An arginine on a strand of the target, a DUF6854 domain-containing protein from Reyranella, marks a site that combines charged residues with hydrophobic side chains from helices and strands. The binder is an antibody Fv. All structures and binding effects here are computed, not measured.

Target sequence: MTVTVVTRWTTPDAAASTAIAKRSKALWMKNGALDVRLNQIFTGPDTGNWLFIVVFADMAAYAKSFSTVSGSPDLQALLAENAKVGAVMHERMLLVGADI

Starting design: VH: EVQLQQSGAELVKPGASVKLSCKASGYSFTDYNMHWVKQRPGRGLEWIGRIDTFFGFAKYNLKFKSKATLTVDKPSSTAYMQLSSLTSEDSAVYYCARQRFNRRSPLDYWGQGTTLTVSS VL: QAVVTQESALTTSPGETVTLTCRSSTGAITRSNSVNWVQEKPRHLFTGLIGGTTNRVPGVPARFSGSLIGNKAALTITGAQTEDEAIYFCALNYDDDYVFGGGTKLTVL

Here is the predicted structure of the unmutated complex.
């Protein structure tokens, strides 16, 4: 079963935040992610917010990746850049894939 | 067993700063946000803010944005709250409480509280 | 900022069903408010009961249930027990900010 991490963000500067997200995608793909996506919520609750989505093969892959990236200077630098832009993380969710 | 062990009581003077700690054990520290809550007698509970323990960013109740600073130390599984420019209004019991990082999850485990007394 | 209001005190008896309520100054409480219920026992012993309006914390007795009733959030204790004597707080989420109610002192006689 896949495991997906979704983080929901607001940003006053979408272009700057998108550029940071592209670099963040590279970091996560290098550290065990199967896929990384950036989506803007187009309708419904929280319209205009951004979802940064990271997919892992299973719970073990998620746990290993998060442990490795947690101590990464590259992650710290990306988070610091987001903070300077004024981006705010509002929520993080962990999703477990269902077999369908 | 999940535990949130908070630092001991503090007696401080007005104008000073204090840093309170909340050490987590019995679970994966970075899988949960850490919340901070203020309790004064007769005033109920006030939410101060929360911090994502993996990403290290915090969100504050606007009332506390210039008062509180939330941080974490992942290696020690410890969350911190610094309170600055202390006044008698800051005298309270302060709690940490964990919540899994989605809004449908409960604030399930709380620390024992840290009593802060600000006296002139 | 929103104000969250709870009954200040309620009295019940062992075996009775009692309902505690939580009201928002901004209007009807919805699922987007992700209601939390928290129990305070003597010596500042706080434990979570309910999150996400209806989701019971594992290990919390089944007699505790959360719901929305009319414009309010409710914590229902079906078959109250003497150990349920405590102060109960609700907390409402407003755009990722939490606001606590004043707490309800429940007495079980």
């Amino acid at each position: 079963m896949t495991v997906t991490v979704v983080t929901r963000w607001t940003t006053p500067d979408a272009a700057a935040s998108t550029a940071i997200a592209k670099r963040s995608k590279a970091l996560w793909m290098k550290n065990g992610a199967l896929d990384v996506r950036l989506n803007q919520i187009f309708t419904g609750p929280d319209t205009g917010n951004w979802l940064f989505i990271v997919v892992f093969a299973d719970m073990a892959a998620y746990a290993k990746s998060f442990s490795t990236v947690s101590g990464s200077p590259d992650l710290q630098a990306l988070l610091a850049e987001n903070a300077k832009v004024g981006a705010v993380m509002h929520e993080r969710m962990l999703l477990v894939g269902a077999d369908i | 067993e999940v535990q949130l062990q908070q630092s001991g009581a503090e007696l401080v003077k007005p104008g000073a700063s204090v840093k309170l700690s909340c050490k987590a054990s019995g679970y994966s520290f970075t899988d949960y946000n850490m919340h901070w809550v203020k309790q004064r007698p007769g005033r109920g509970l006030e939410w101060i803010g929360r911090i994502d323990t993996f990403f290290g960013f915090a969100k504050y109740n606007l009332k506390f944005k210039s008062k509180a600073t939330l941080t974490v130390d992942k290696p020690s599984s410890t969350a911190y709250m610094q309170l600055s420019s202390l006044t008698s209004e800051d005298s309270a019991v302060y709690y940490c409480a964990r919540q899994r990082f989605n809004r449908r999850s409960p604030l399930d485990y709380w620390g024992q509280g840290t009593t802060l007394t600000v006296s002139s | 900022q929103a104000v969250v209001t709870q009954e200040s005190a309620l009295t019940t008896s062992p075996g009775e069903t009692v309902t505690l309520t939580c009201r928002s100054s901004t209007g009807a409480i919805t699922r987007s408010n992700s209601v939390n219920w928290v129990q305070e026992k003597p010596r500042h012993l706080f434990t979570g009961l309910i999150g996400g309006t209806t989701n019971r914390v594992p290990g919390v007795p089944a007699r505790f249930s959360g719901s929305l009733i009319g414009n309010k959030a409710a914590l229902t204790i079906t078959g109250a027990q003497t150990e349920d004597e405590a102060i109960y707080f609700c907390a409402l989420n407003y755009d990722d900010d939490y606001v606590f109610g004043g707490g309800t002192k429940l007495t079980v006689l």

Binder residues carry H: (heavy chain) or L: (light chain), and target residues have no prefix. Numbering is sequential along each chain. Each candidate is made from and compared with the current lead, initially the starting design.

## Candidate 1

In what direction, if any, would H:Thr30Tyr, H:Asp31Met and H:Phe54Leu move predicted binding?

Prediction: Downward. In the current lead's CDR-H1, the H:Thr30 backbone hydrogen-bonds to Arg92, and H:Asp31 to Tyr62. In CDR-H2, H:Phe54 rests against Trp28, Phe66, Ser70 and Leu75. The candidate cannot be placed reliably, so which contacts suffer is unknown.

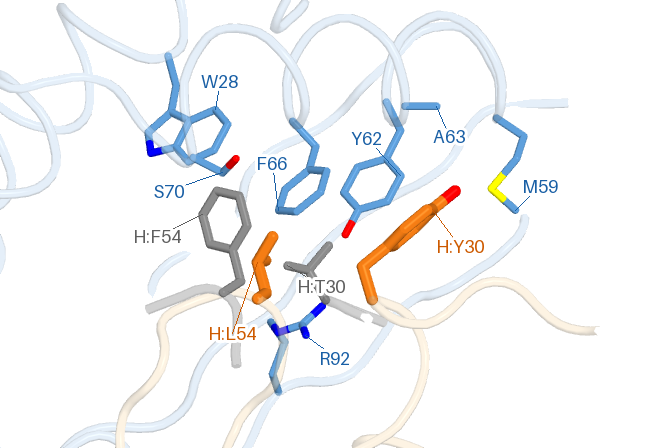
H:Phe54Leu and H:Thr30Tyr with Trp28, Tyr62, Phe66 and Arg92, showing old side chains in gray, new ones in orange and target residues in blue. In every panel, a dashed line is a polar contact in that particular model; the text follows the consensus of the predictions, so the two can differ.

## Candidate 2

True or false: H:Phe55Val with L:Asp96Lys strengthens predicted binding.

Prediction: False; it gets much weaker. H:Phe55 in CDR-H2 covers Leu79, Met89 and Arg92, while L:Asp96 in CDR-L3 forms a salt bridge with Arg8 and touches His90. No dependable pose emerges, but valine may leave a gap and lysine may repel Arg8.

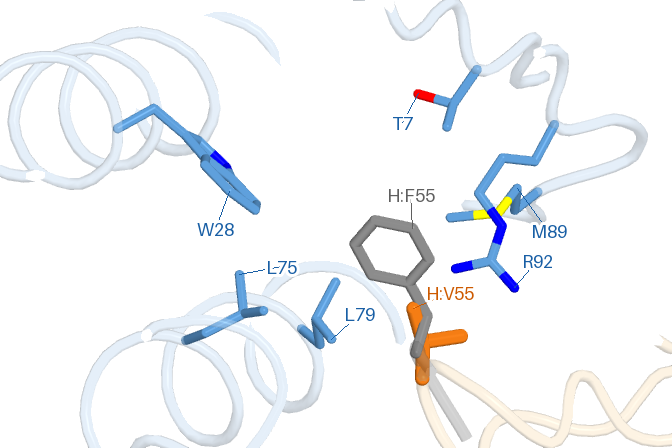
H:Phe55Val with Leu79, Met89 and Arg92.

## Candidate 3

Would H:Asp52His, H:Phe54Leu and H:Arg104Lys be expected to raise or lower binding?

Prediction: Lower it sharply, most likely. H:Asp52 in CDR-H2 touches Met89 and pairs with the charge of Arg92, whereas H:Arg104 in CDR-H3 has no stable contact. Histidine probably forfeits the salt bridge, though the new arrangement is uncertain and no edit is isolated.

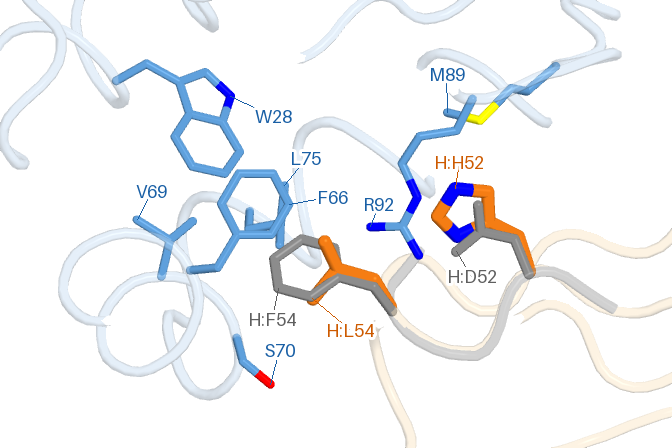
H:Phe54Leu and H:Asp52His laid onto the current lead's pose, with Phe66, Met89 and Arg92.

## Candidate 4

What is the expected affinity change for H:Phe101Tyr with L:Asp96Asn?

Prediction: None to speak of. In CDR-H3, tyrosine preserves the ring's contact with Arg92 and adds a hydrogen bond to it. L:Asn96 gives up the Arg8 salt bridge and hydrogen-bonds to the His90 backbone. Gain and loss may cancel, or both may be small. Neither edit is kept.

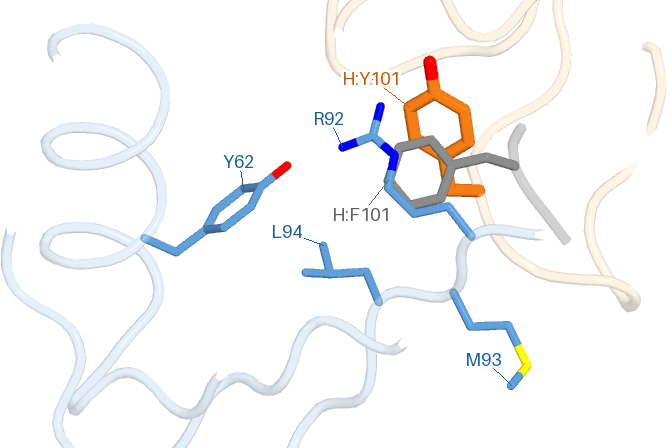
H:Phe101Tyr with Tyr62 and Arg92.

## Candidate 5

Which way, if any, would H:Asp31Arg and H:Arg50Leu move modelled binding?

Prediction: Steeply downward. H:Arg50 in CDR-H2 donates a hydrogen bond to the His90 backbone, which a leucine side chain cannot do. A long, positive H:Arg31 may also disrupt the bond to Tyr62, but there is no trustworthy pose to check.

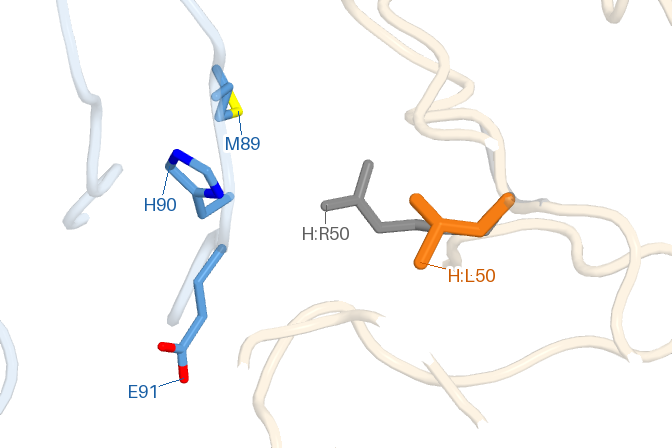
H:Arg50Leu laid onto the current lead's pose, with Met89, His90 and Glu91.

## Candidate 6

True or false: H:Asp52Tyr with H:Phe54Asn strengthens computed binding.

Prediction: False; it weakens greatly. Tyrosine removes the charge facing Arg92, and asparagine offers a polar amide where a ring meets Trp28 and Phe66. Either could be costly, though the new contacts are unresolved.

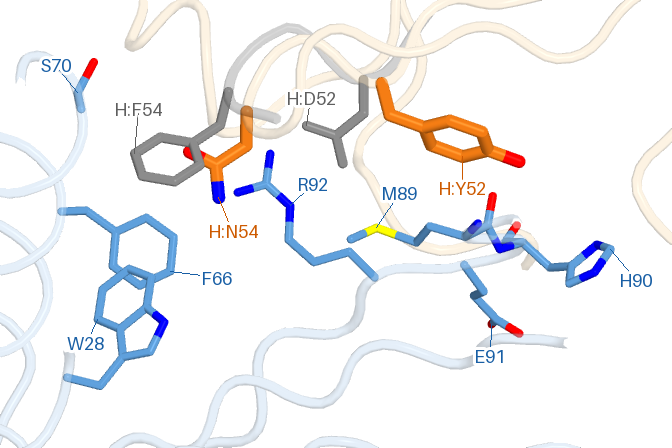
H:Phe54Asn and H:Asp52Tyr laid onto the current lead's pose, with Trp28, Phe66 and Arg92.

## Candidate 7

Would H:Arg50Ser, H:Phe54Met and L:Asp96Glu be expected to raise or lower binding?

Prediction: Lower it, most likely. Methionine stays hydrophobic and glutamate stays negative, but their shapes may suit Phe66 and Arg8 less well. Serine is probably too short to reach the His90 backbone. Without a settled pose, these remain possibilities.

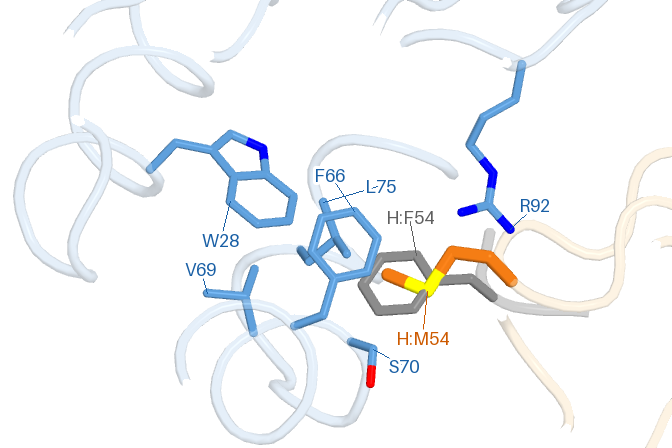
H:Phe54Met with Trp28, Phe66 and Leu75.

## Candidate 8

What is the expected affinity change for H:Phe54Tyr with H:Arg103Lys?

Prediction: A decrease. H:Arg103 in CDR-H3 forms salt bridges with Asp46 and Glu91, despite lying near the positive Arg8. Lysine may not span both acids, and tyrosine's hydroxyl may fit poorly among the helical residues. The candidate's placement is unclear.

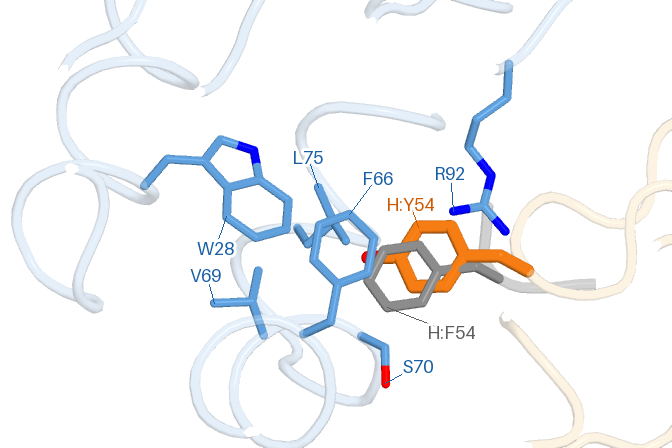
H:Phe54Tyr with Trp28, Phe66 and Ser70.

## Candidate 9

In what direction, if any, would H:Asp52Ser and H:Phe101Gly move predicted binding?

Prediction: Far downward. Both original residues engage Arg92, one by charge and one through its ring. Removing these features plausibly loosens the hold on that arginine, and the complex cannot be modelled with confidence.

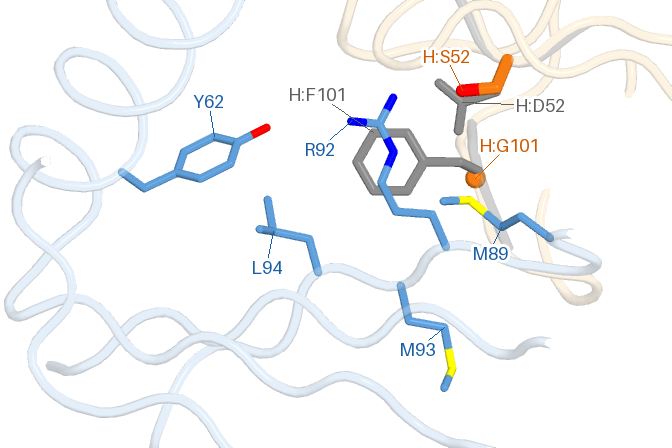
H:Phe101Gly and H:Asp52Ser laid onto the current lead's pose, with Met89 and Arg92.

## Candidate 10

True or false: H:Phe54Tyr, H:Phe55Ala and H:Arg103Leu strengthen predicted binding.

Prediction: False; it falls steeply. Alanine lacks the ring that covers Leu79, Met89 and Arg92, and leucine cannot form salt bridges with Asp46 or Glu91. These losses may add to any cost from H:Tyr54, though the geometry is uncertain. The starting design remains the current lead.

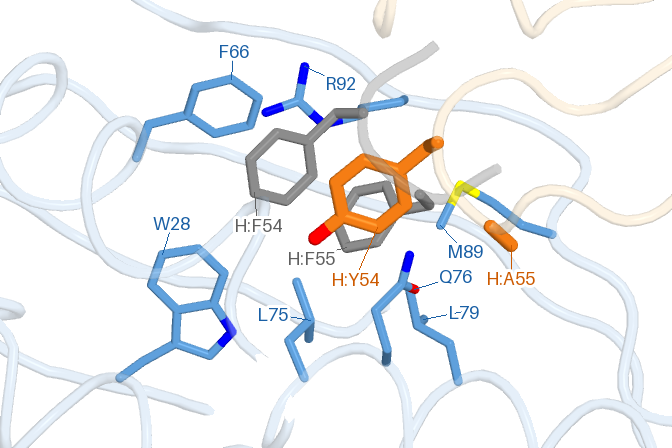
H:Phe54Tyr and H:Phe55Ala with Phe66, Leu79 and Met89.

## Candidate 11

Would H:Phe55Tyr with H:Phe57Ile be expected to raise or lower binding?

Prediction: Raise it, most likely. H:Tyr55 retains Leu79, Met89 and Arg92 and also reaches Thr7. Nearby in CDR-H2, H:Ile57 keeps the Met89 contact and adds Trp9. Broader packing probably explains the joint gain, and this candidate becomes the current lead.

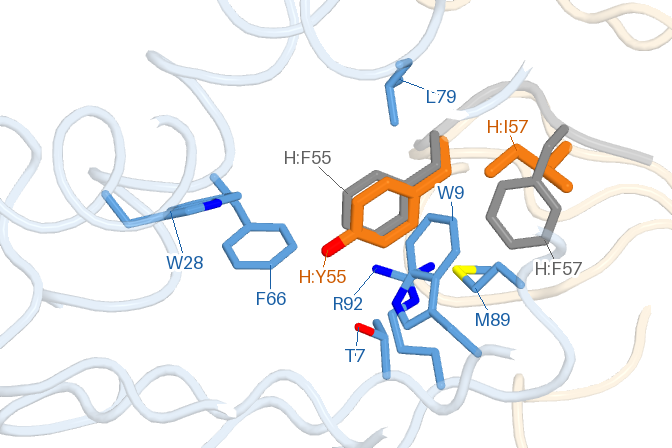
H:Phe55Tyr and H:Phe57Ile with Thr7, Trp9, Leu79 and Met89.

## Candidate 12

What is the expected affinity change for H:Phe54Leu with H:Tyr55Val?

Prediction: A large decrease. The two adjacent rings cover a patch that includes Trp28, Phe66, Leu79 and Met89. Shrinking both may leave it underfilled, although no reliable pose shows this. The edits are dropped.

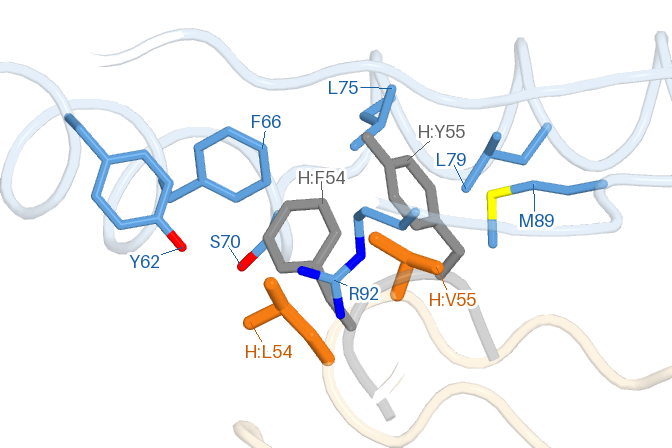
H:Phe54Leu and H:Tyr55Val with Phe66, Leu79 and Arg92.

## Candidate 13

Which way, if any, would H:Phe54Leu and L:Asp96Gly move modelled binding?

Prediction: Strongly upward. The binder shifts, and H:Leu54 keeps Phe66 while exchanging Trp28, Ser70 and Leu75 for Tyr62 and Arg92. L:Gly96 loses the Arg8 salt bridge and only grazes His90. Elsewhere, H:Tyr55 gains Phe66, H:Ile57 trades Trp9 for Leu79, H:Lys59 meets Val88, and H:Asp52 leaves Met89.

The smaller side chains may let CDR-H2 settle into a closer fit. Since every other candidate with H:Leu54 fares worse, its value seems to depend on its partners, and neither edit earns sole credit. Both enter the current lead.

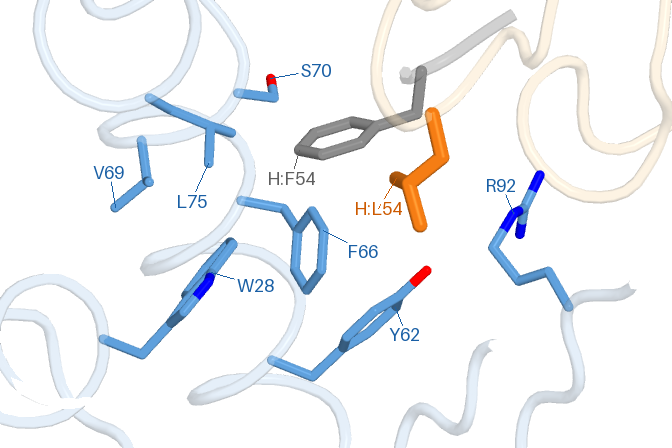
H:Phe54Leu with Trp28, Tyr62, Phe66 and Arg92.

## Candidate 14

True or false: H:Asp31Glu, H:Gly56Ser and H:Ile57Val strengthen computed binding.

Prediction: True, it improves. H:Asp31 and H:Gly56 have no persistent contacts in the current lead, and their replacements just brush Arg92 and Gln76, respectively. H:Val57 preserves the hydrophobic contact with Leu79. These small differences do not clearly explain the gain. All three edits are carried forward.

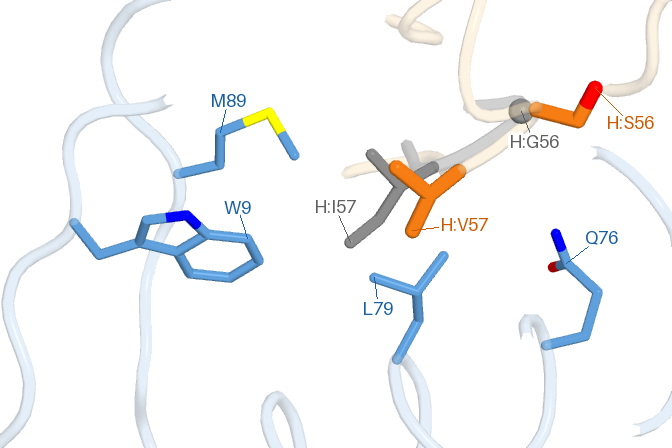
H:Ile57Val and H:Gly56Ser with Gln76 and Leu79.

## Candidate 15

Would H:Ser105Ala with L:Val35Pro be expected to raise or lower binding?

Prediction: Lower it, most likely. Neither position, in CDR-H3 and CDR-L1 respectively, holds a target contact before or after, so contacts offer no explanation. Proline might distort the backbone supporting the loops. The current lead stands.

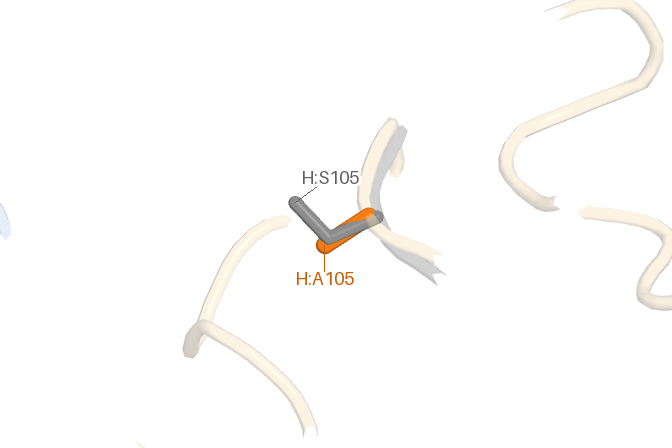
H:Ser105Ala, with no target residue close enough to draw.

## What the predictions favor

Candidate 14 is the best overall, with far better predicted binding than the start and a confidently modelled interface. Its net edits are H:Asp31Glu, H:Phe54Leu, H:Phe55Tyr, H:Gly56Ser, H:Phe57Val and L:Asp96Gly.

Final design: VH: EVQLQQSGAELVKPGASVKLSCKASGYSFTEYNMHWVKQRPGRGLEWIGRIDTLYSVAKYNLKFKSKATLTVDKPSSTAYMQLSSLTSEDSAVYYCARQRFNRRSPLDYWGQGTTLTVSS VL: QAVVTQESALTTSPGETVTLTCRSSTGAITRSNSVNWVQEKPRHLFTGLIGGTTNRVPGVPARFSGSLIGNKAALTITGAQTEDEAIYFCALNYDGDYVFGGGTKLTVL

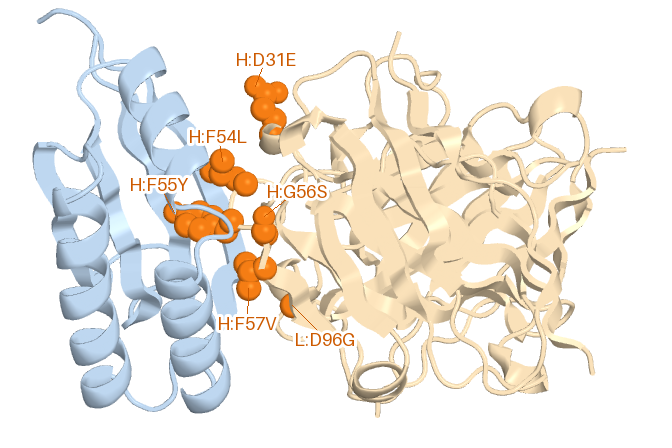
The final complex, with the target pale blue, the binder pale orange and side chains that differ from the start as orange spheres.

The predictions favor an interface carried by CDR-H2 and CDR-H3, although edits always come in groups, so each position's preference is an inference. They favor surrounding Arg92 with an acid at H:52, an aromatic ring at H:101, and backbone hydrogen bonds from H:Thr30 and H:Phe101. Arginine appears to suit both H:50, which bonds to the Met89 backbone in the final pose, and H:103, which pairs with Asp46.

For the hydrophobic surface around Phe66, Leu79 and Met89, they favor a large aromatic such as tyrosine at H:55 and a branched aliphatic residue at H:57. Leucine at H:54 is favored only alongside H:Tyr55 and L:Gly96, a setting where the Arg8 salt bridge seems dispensable. They argue against shrinking H:55, removing the H:52 charge or the H:101 ring, replacing H:Arg50 or H:Arg103, and introducing lysine at L:96 or proline at L:35.